# Fitting a minibinder to the surface of PqqD

How does a small protein hold on to a surface that is partly greasy, partly charged and partly bare backbone? Nonpolar side chains need cover, while polar groups need partners to replace the water they give up. That is the problem posed by our target, PqqD, a peptide chaperone of pyrroloquinoline quinone biosynthesis from Gammaproteobacteria.

Here is the target: MNVELISSSAVPKFERGVRLKHDRVRERHVVLGPEMLIELNQTGTAIMSEIDGQSNLSEIVHRLAERFEVNPQDINQDVSEFCTTMVMRRVLHT

And here is our 83-residue starting binder: PLEDMSPAEKKRAFRDMNIVREIRLPGIIAAFRNGQAEPALDSVEFILSKIEGDDPADWSPAMQRYYRQLRALRRAIRARLGQ

This is the structural model for those sequences.
Amino acid sequence: MNVELISSSAVPKFERGVRLKHDRVRERHVVLGPEMLIELNQTGTAIMSEIDGQSNLSEIVHRLAERFEVNPQDINQDVSEFCTTMVMRRVLHT
Amino acid sequence: PLEDMSPAEKKRAFRDMNIVREIRLPGIIAAFRNGQAEPALDSVEFILSKIEGDDPADWSPAMQRYYRQLRALRRAIRARLGQ
Repeated sequence: MNVELISSSAVPKFERGVRLKHDRVRERHVVLGPEMLIELNQTGTAIMSEIDGQSNLSEIVHRLAERFEVNPQDINQDVSEFCTTMVMRRVLHT
Repeated sequence: PLEDMSPAEKKRAFRDMNIVREIRLPGIIAAFRNGQAEPALDSVEFILSKIEGDDPADWSPAMQRYYRQLRALRRAIRARLGQ
């Protein structure tokens, strides 16, 4: 998809009625909202767990990089692409 | 777990698609109408298992309509399957 990535200064927020929920049976997290359920892997869960409605994308990337001991530059594009996808799917808004 | 991976493995994991699956109500209805009743039921049951653990008092009207639709769909699919 040839979509412009959200700005590193954008602050992603969950859309109204959308939340992250733990599936204890499958040991995975899901995004639950009206008319949809999205099951996440470990990296999707990590990214979505940093969405607090207060942190911009740059801050989220740095916290992930710190937590998982990787360079922010190694994950920045992929985290940005994931968040942009979630905005396009109306899971997140900025 | 992601924390236990090597740096190269972690970088690859973030590059991979971060979604295991996506289930949307119109897709379930289409599957049911196309004769795929068992997969449709599996999807409805999975979503209901995540919703039914919540307190309904916290739901928006859209969520309440969704819940009612899912339960009605489950009944219809079960009836076709003889369940």

The binder lays its first helix against the target's helices, pairs a strand with the edge of the target's sheet, and rests its third and fourth helices on nearby strands and loops. Each candidate makes one or more substitutions in the running best. All structures and outcomes here are computed, not measured, and may be mistaken.

## 1. Tyr66→Phe

We begin with Tyr66→Phe, and the predicted effect is strongly negative. In the binder's fourth helix, tyrosine touches the target's Pro34 and Glu35 and hydrogen-bonds to its Met36 backbone. Phenylalanine lacks the hydroxyl, but this candidate has no reliable bound structure, so the cause stays open. We keep the starting design.

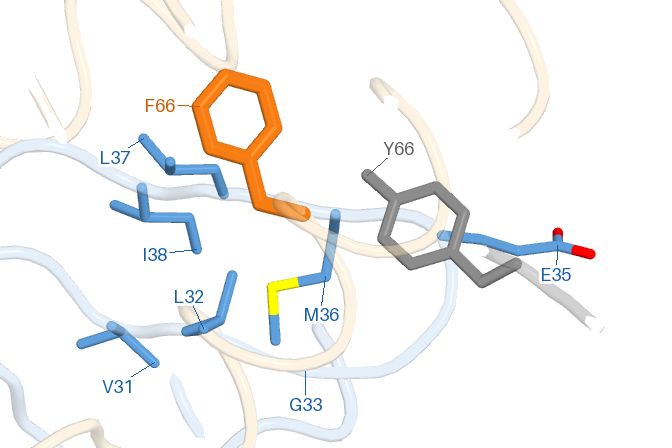
Tyr66→Phe overlaid on the earlier pose, with the old side chain gray, the new one orange, and target residues including Glu35 and Met36 blue. The close-ups each come from a single predicted structure, whose polar contacts are dashed; only those that persist from model to model count as bonds in the text.

## 2. Val20→Tyr + Phe46→Asn

Val20→Tyr + Phe46→Asn ranks far worse. On the binder's strand, Val20 sits among target residues Arg28, Glu39, Leu40 and Asn41, while Phe46, in its third helix, covers the target's Leu37. Crowding or lost nonpolar cover could be responsible, but the new placement is uncertain.

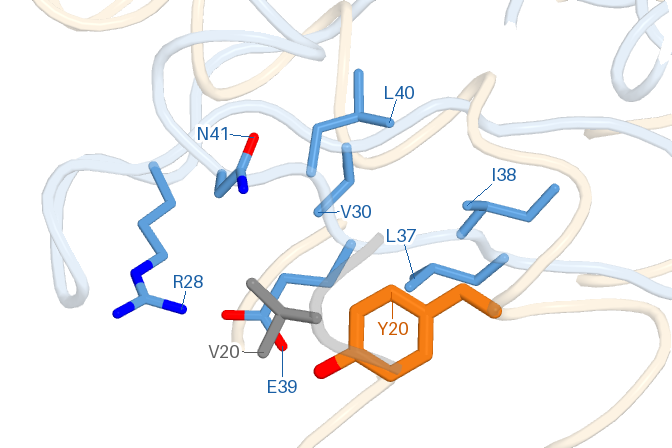
Val20→Tyr superimposed on the earlier pose, near target Arg28, Glu39 and Asn41.

## 3. Lys10→Gly

Lys10→Gly is expected to hurt badly. From the binder's first helix, lysine lies against the target's Phe68 and Val70 and hydrogen-bonds to the former's backbone. Glycine offers no side chain and tends to loosen helices, which may be why no dependable complex emerges.

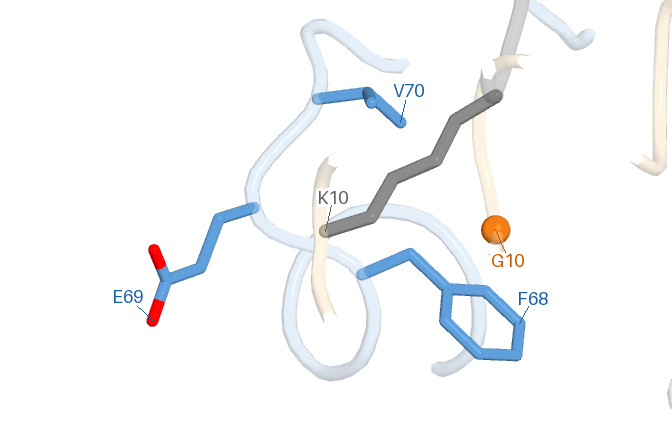
Lys10→Gly beside target Phe68, Glu69 and Val70.

## 4. Ala13→Thr + Val20→Leu

With Ala13→Thr + Val20→Leu, the modelled interaction gets much weaker. Both original residues make backbone hydrogen bonds, the alanine to target Thr43 and the valine to target Glu39. Threonine suits a helix less than alanine, and leucine suits a strand less than valine, so either might contribute. The resulting geometry is too uncertain to tell.

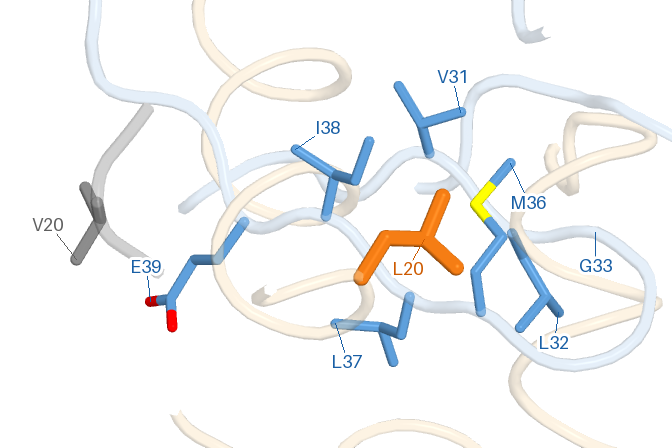
Val20→Leu laid over the earlier pose, with target Leu37, Ile38 and Glu39.

## 5. Lys10→Val + Gly53→Gln

Lys10→Val + Gly53→Gln ranks far better and becomes the running best. Valine gives up lysine's hydrogen bond but still meets the target's Phe68 and Val70, now without a charge. In the third helix, glutamine rests against target Lys21, which glycine only grazed. Both changes plausibly improve packing, and we cannot divide the credit.

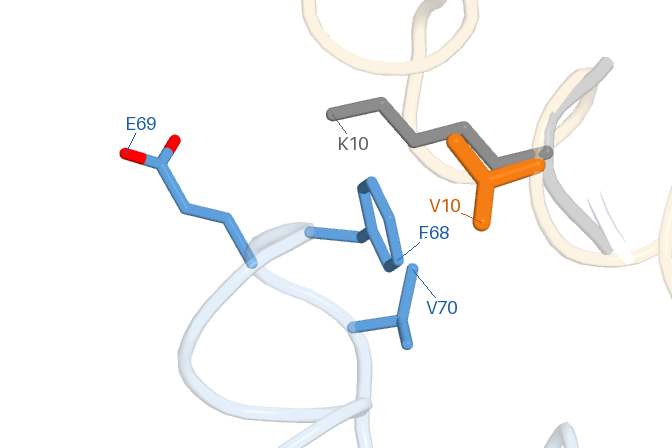
Lys10→Val with target Phe68, Glu69 and Val70.

## 6. Val20→Lys

For Val20→Lys, the predicted effect is negative. Backbone pairing with target Glu39 survives, but lysine brings a positive charge close to the target's Arg28. Repulsion is a likely cost, and valine stays.

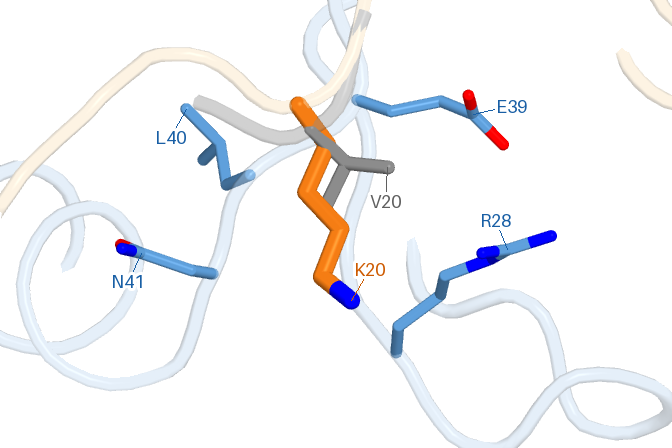
Val20→Lys among target Arg28, Glu39, Leu40 and Asn41.

## 7. Asp54→Tyr

Asp54→Tyr makes the modelled interaction much weaker. From a binder loop, aspartate forms salt bridges with the target's Arg19 and Lys21. Tyrosine trades these for packing against target Lys21 and Leu32, and binder Arg21 also loses its bridge to target Glu39. A neutral ring seems a poor replacement for an acid at this basic patch.

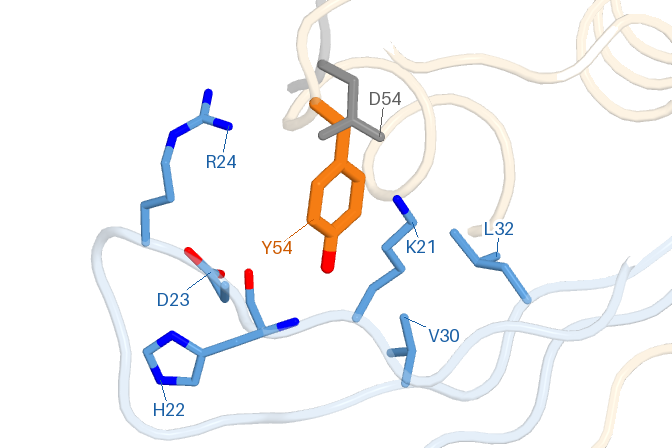
Asp54→Tyr near target Lys21 and Leu32, with the old binder overlaid on the new pose.

## 8. Phe14→Ala + Arg15→Lys

Phe14→Ala + Arg15→Lys is expected to hurt severely. In the binder's first helix, Phe14 nestles among target Thr43, Ile47, Phe68, Ile75 and Val79, whereas the arginine only brushes target Asp78. Emptying that largely nonpolar pocket is the likelier cause, although the substitutions come together and the candidate cannot be placed reliably.

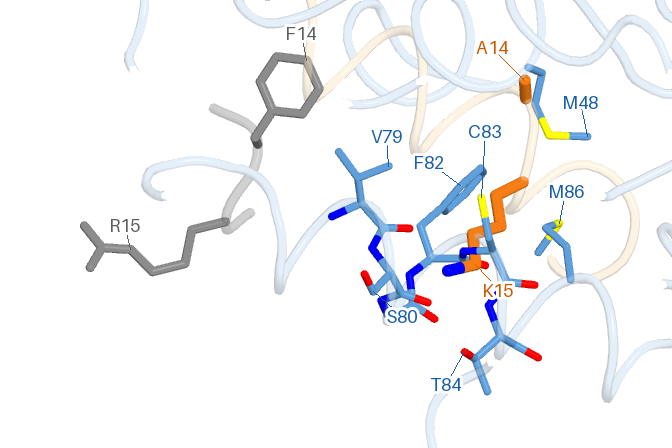
Phe14→Ala + Arg15→Lys set onto the earlier pose, with target Val79, Phe82 and Met86.

## 9. Arg21→Glu

Arg21→Glu, a charge reversal on the binder's strand, ranks worse. The backbone still pairs with target Glu39, but the salt bridge to that residue gives way to neighboring negative charges. A new bridge from binder Arg15 to target Asp78 apparently fails to compensate.

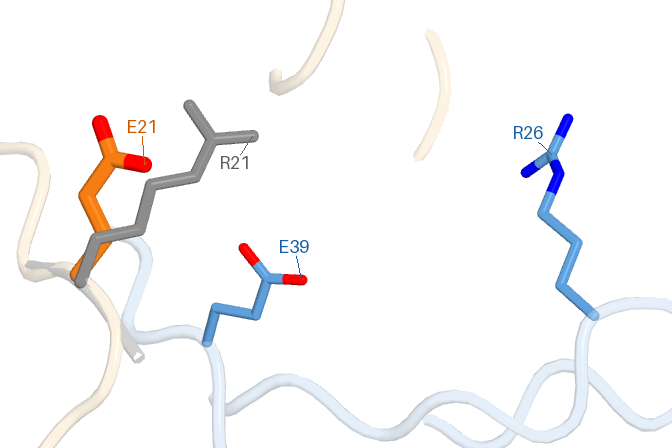
Arg21→Glu alongside target Arg26 and Glu39.

## 10. Glu3→Gln

With Glu3→Gln, the predicted effect is about neutral. This residue in the binder's opening loop loses its salt bridge to target Arg67 but keeps touching target Phe68. That bridge appears dispensable here, and the running best stands.

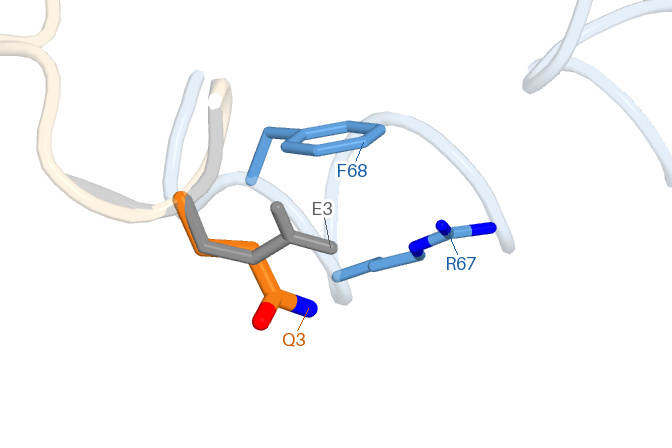
Glu3→Gln next to target Arg67 and Phe68.

## 11. Ala62→Val

Ala62→Val ranks about the same. Either side chain reaches from the binder's fourth helix to the target's Pro34, and the extra carbons find no new partner. We retain alanine.

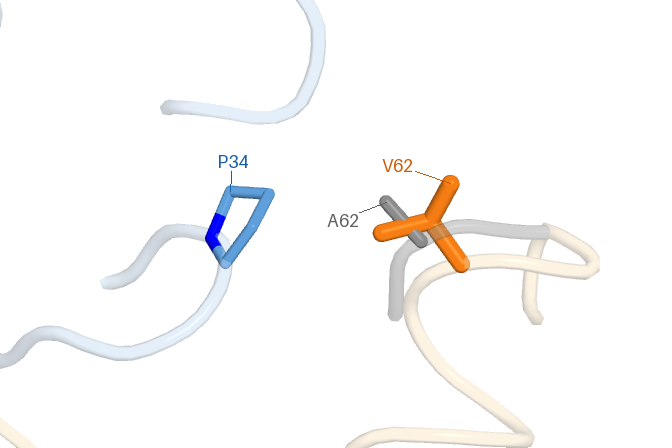
Ala62→Val beside target Pro34.

## 12. Glu3→Asn + Phe46→Ile

The modelled interaction gets weaker with Glu3→Asn + Phe46→Ile. The shorter asparagine hardly reaches target Arg67 and Phe68. Where phenylalanine spanned target Asp23, Val30 and Leu37, isoleucine meets only the leucine, and binder Lys11 also loses its bridge to target Asp74. Reduced reach at either position could explain the decline.

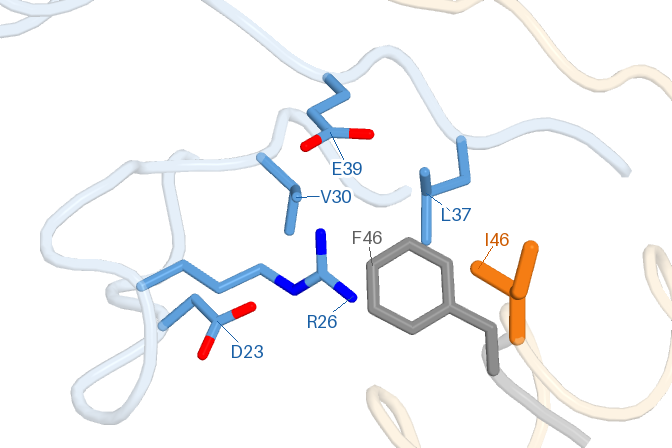
Phe46→Ile with target Asp23, Val30 and Leu37.

## 13. Val10→Phe

Val10→Phe is expected to hurt. The ring contacts target Phe68 and Val70, as valine does, but the binder's Phe14 loses touch with that same Phe68. Perhaps the larger side chain disturbs its neighbor's fit, so we stay with valine.

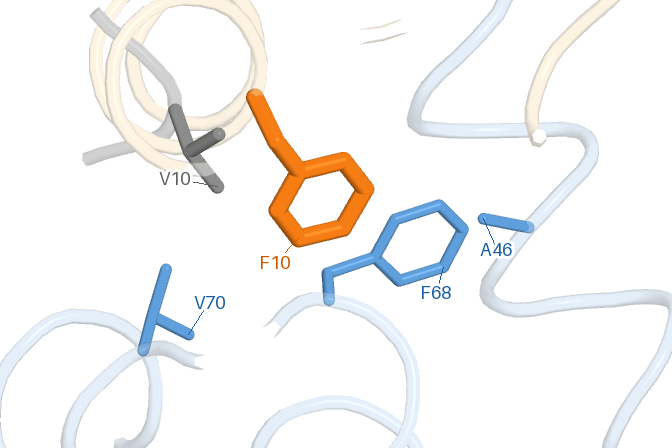
Val10→Phe near target Ala46, Phe68 and Val70.

## 14. Tyr66→Phe

Tyr66→Phe, now in a binder carrying Val10 and Gln53, ranks better and is carried forward. The ring stays against target Pro34 and Glu35, while the hydrogen bond to the target's Met36 backbone disappears. These contacts do not explain the gain. Remember that this substitution ranks far worse in the starting design: its predicted effect depends on the surrounding sequence.

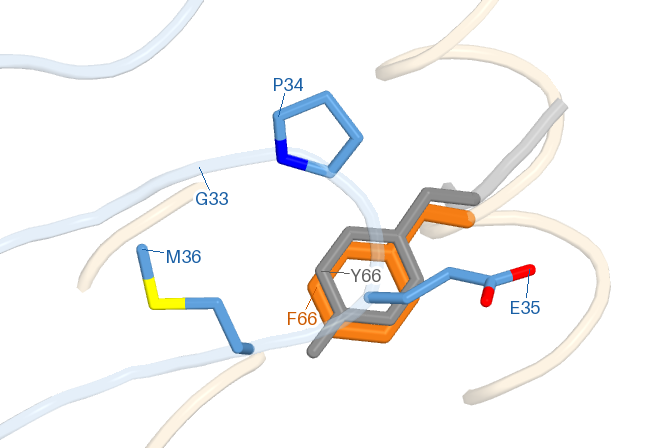
Tyr66→Phe alongside target Pro34, Glu35 and Met36.

## 15. Lys50→Val

For Lys50→Val, the predicted effect is positive, and we have a new running best. This third-helix position loses its salt bridge to target Asp23, yet valine still touches the target's Asp23 and Leu37 and adds its Lys21. Nearby, binder Ser49 gains a hydrogen bond to target Arg26, and binder Gln53 to target Asp23. These gains may outweigh both the bridge and a lost contact between binder Phe66 and target Pro34.

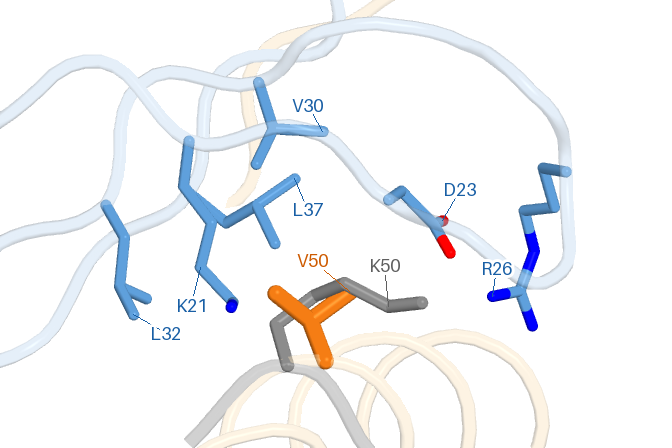
Lys50→Val among target Lys21, Asp23, Arg26 and Leu37.

## 16. Ile47→Val + Asp54→Glu

Ile47→Val + Asp54→Glu leaves the modelled interaction essentially unchanged. Valine still reaches target Leu37 from the third helix, and glutamate preserves the bridges to target Arg19 and Lys21. Elsewhere, added packing against target Val30 and Pro34 may offset binder Leu25 letting go of target Glu35. Neither substitution is kept.

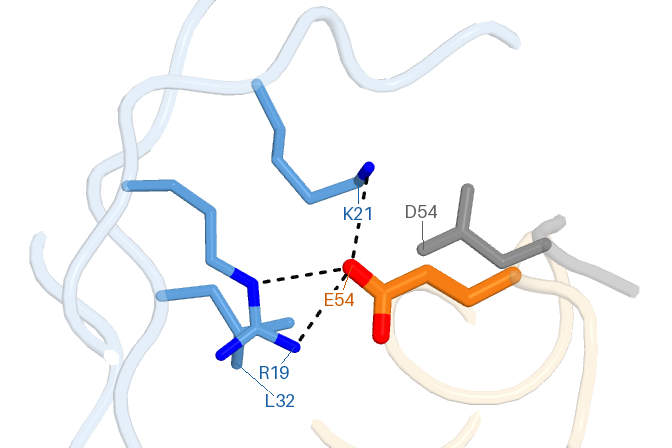
Asp54→Glu with target Arg19, Lys21 and Leu32.

## 17. Arg24→Val

Arg24→Val is expected neither to help nor to hurt. On the binder's strand, valine maintains contact with target Met36 but drops the hydrogen bond to the target's Arg89 backbone, while binder Phe66 regains target Pro34. The exchange looks roughly even, and arginine remains.

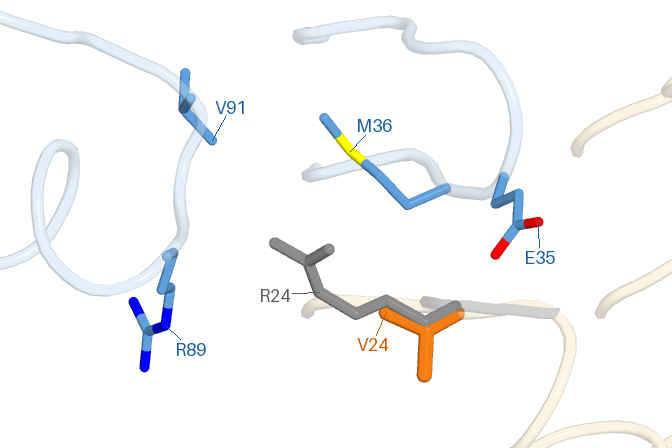
Arg24→Val near target Met36 and Arg89.

## What this target asks of a binder

The overall best is candidate 15, which carries Lys10→Val + Lys50→Val + Gly53→Gln + Tyr66→Phe. It ranks far better than the start, and its interface is predicted with confidence.

Here is its sequence: PLEDMSPAEVKRAFRDMNIVREIRLPGIIAAFRNGQAEPALDSVEFILSVIEQDDPADWSPAMQRFYRQLRALRRAIRARLGQ

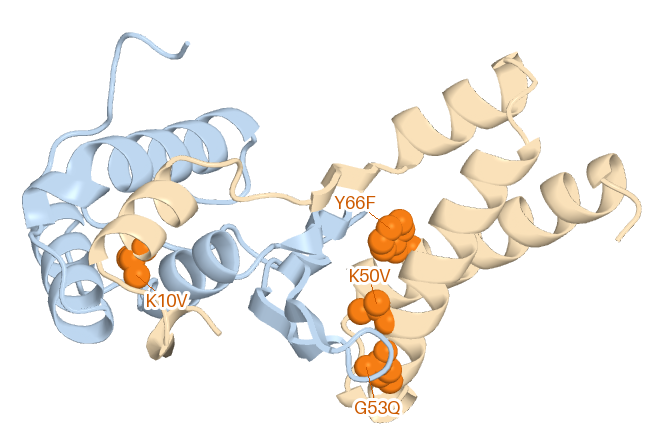
The whole final complex, with the target pale blue, the binder pale orange, and side chains that differ from the start as orange spheres.

So what do the predictions favor? On the target's helices, they favor a large nonpolar side chain, binder Phe14, in the pocket lined by target Ile47, Phe68, Ile75 and Val79. Beside it, binder position 10 does best with a compact valine, although that gain arrives together with Gln53.

Along the sheet edge, they favor a binder strand whose backbone pairs with target Leu37 and Glu39. That strand carries a small, uncharged Val20 and a positive Arg21 facing the target's glutamate.

Across the neighboring strands and loops, they favor nonpolar cover for target Leu37 from binder Phe46, Ile47 and Val50, with binder Ser49 and Gln53 supplying hydrogen bonds. Binder position 54 calls for an acid opposite target Arg19 and Lys21. Phenylalanine at binder position 66 is favored only in the background containing Val10 and Gln53, while positions 3, 24 and 62 tolerate glutamine, valine and valine, respectively.

The predictions argue against glycine or a bulky ring at binder position 10, like-charge neighbors at 20 and 21, and replacing the acid at 54 with an aromatic residue. More tentatively, since those substitutions come in pairs, they also argue against trimming the binder's rings at 14 and 46.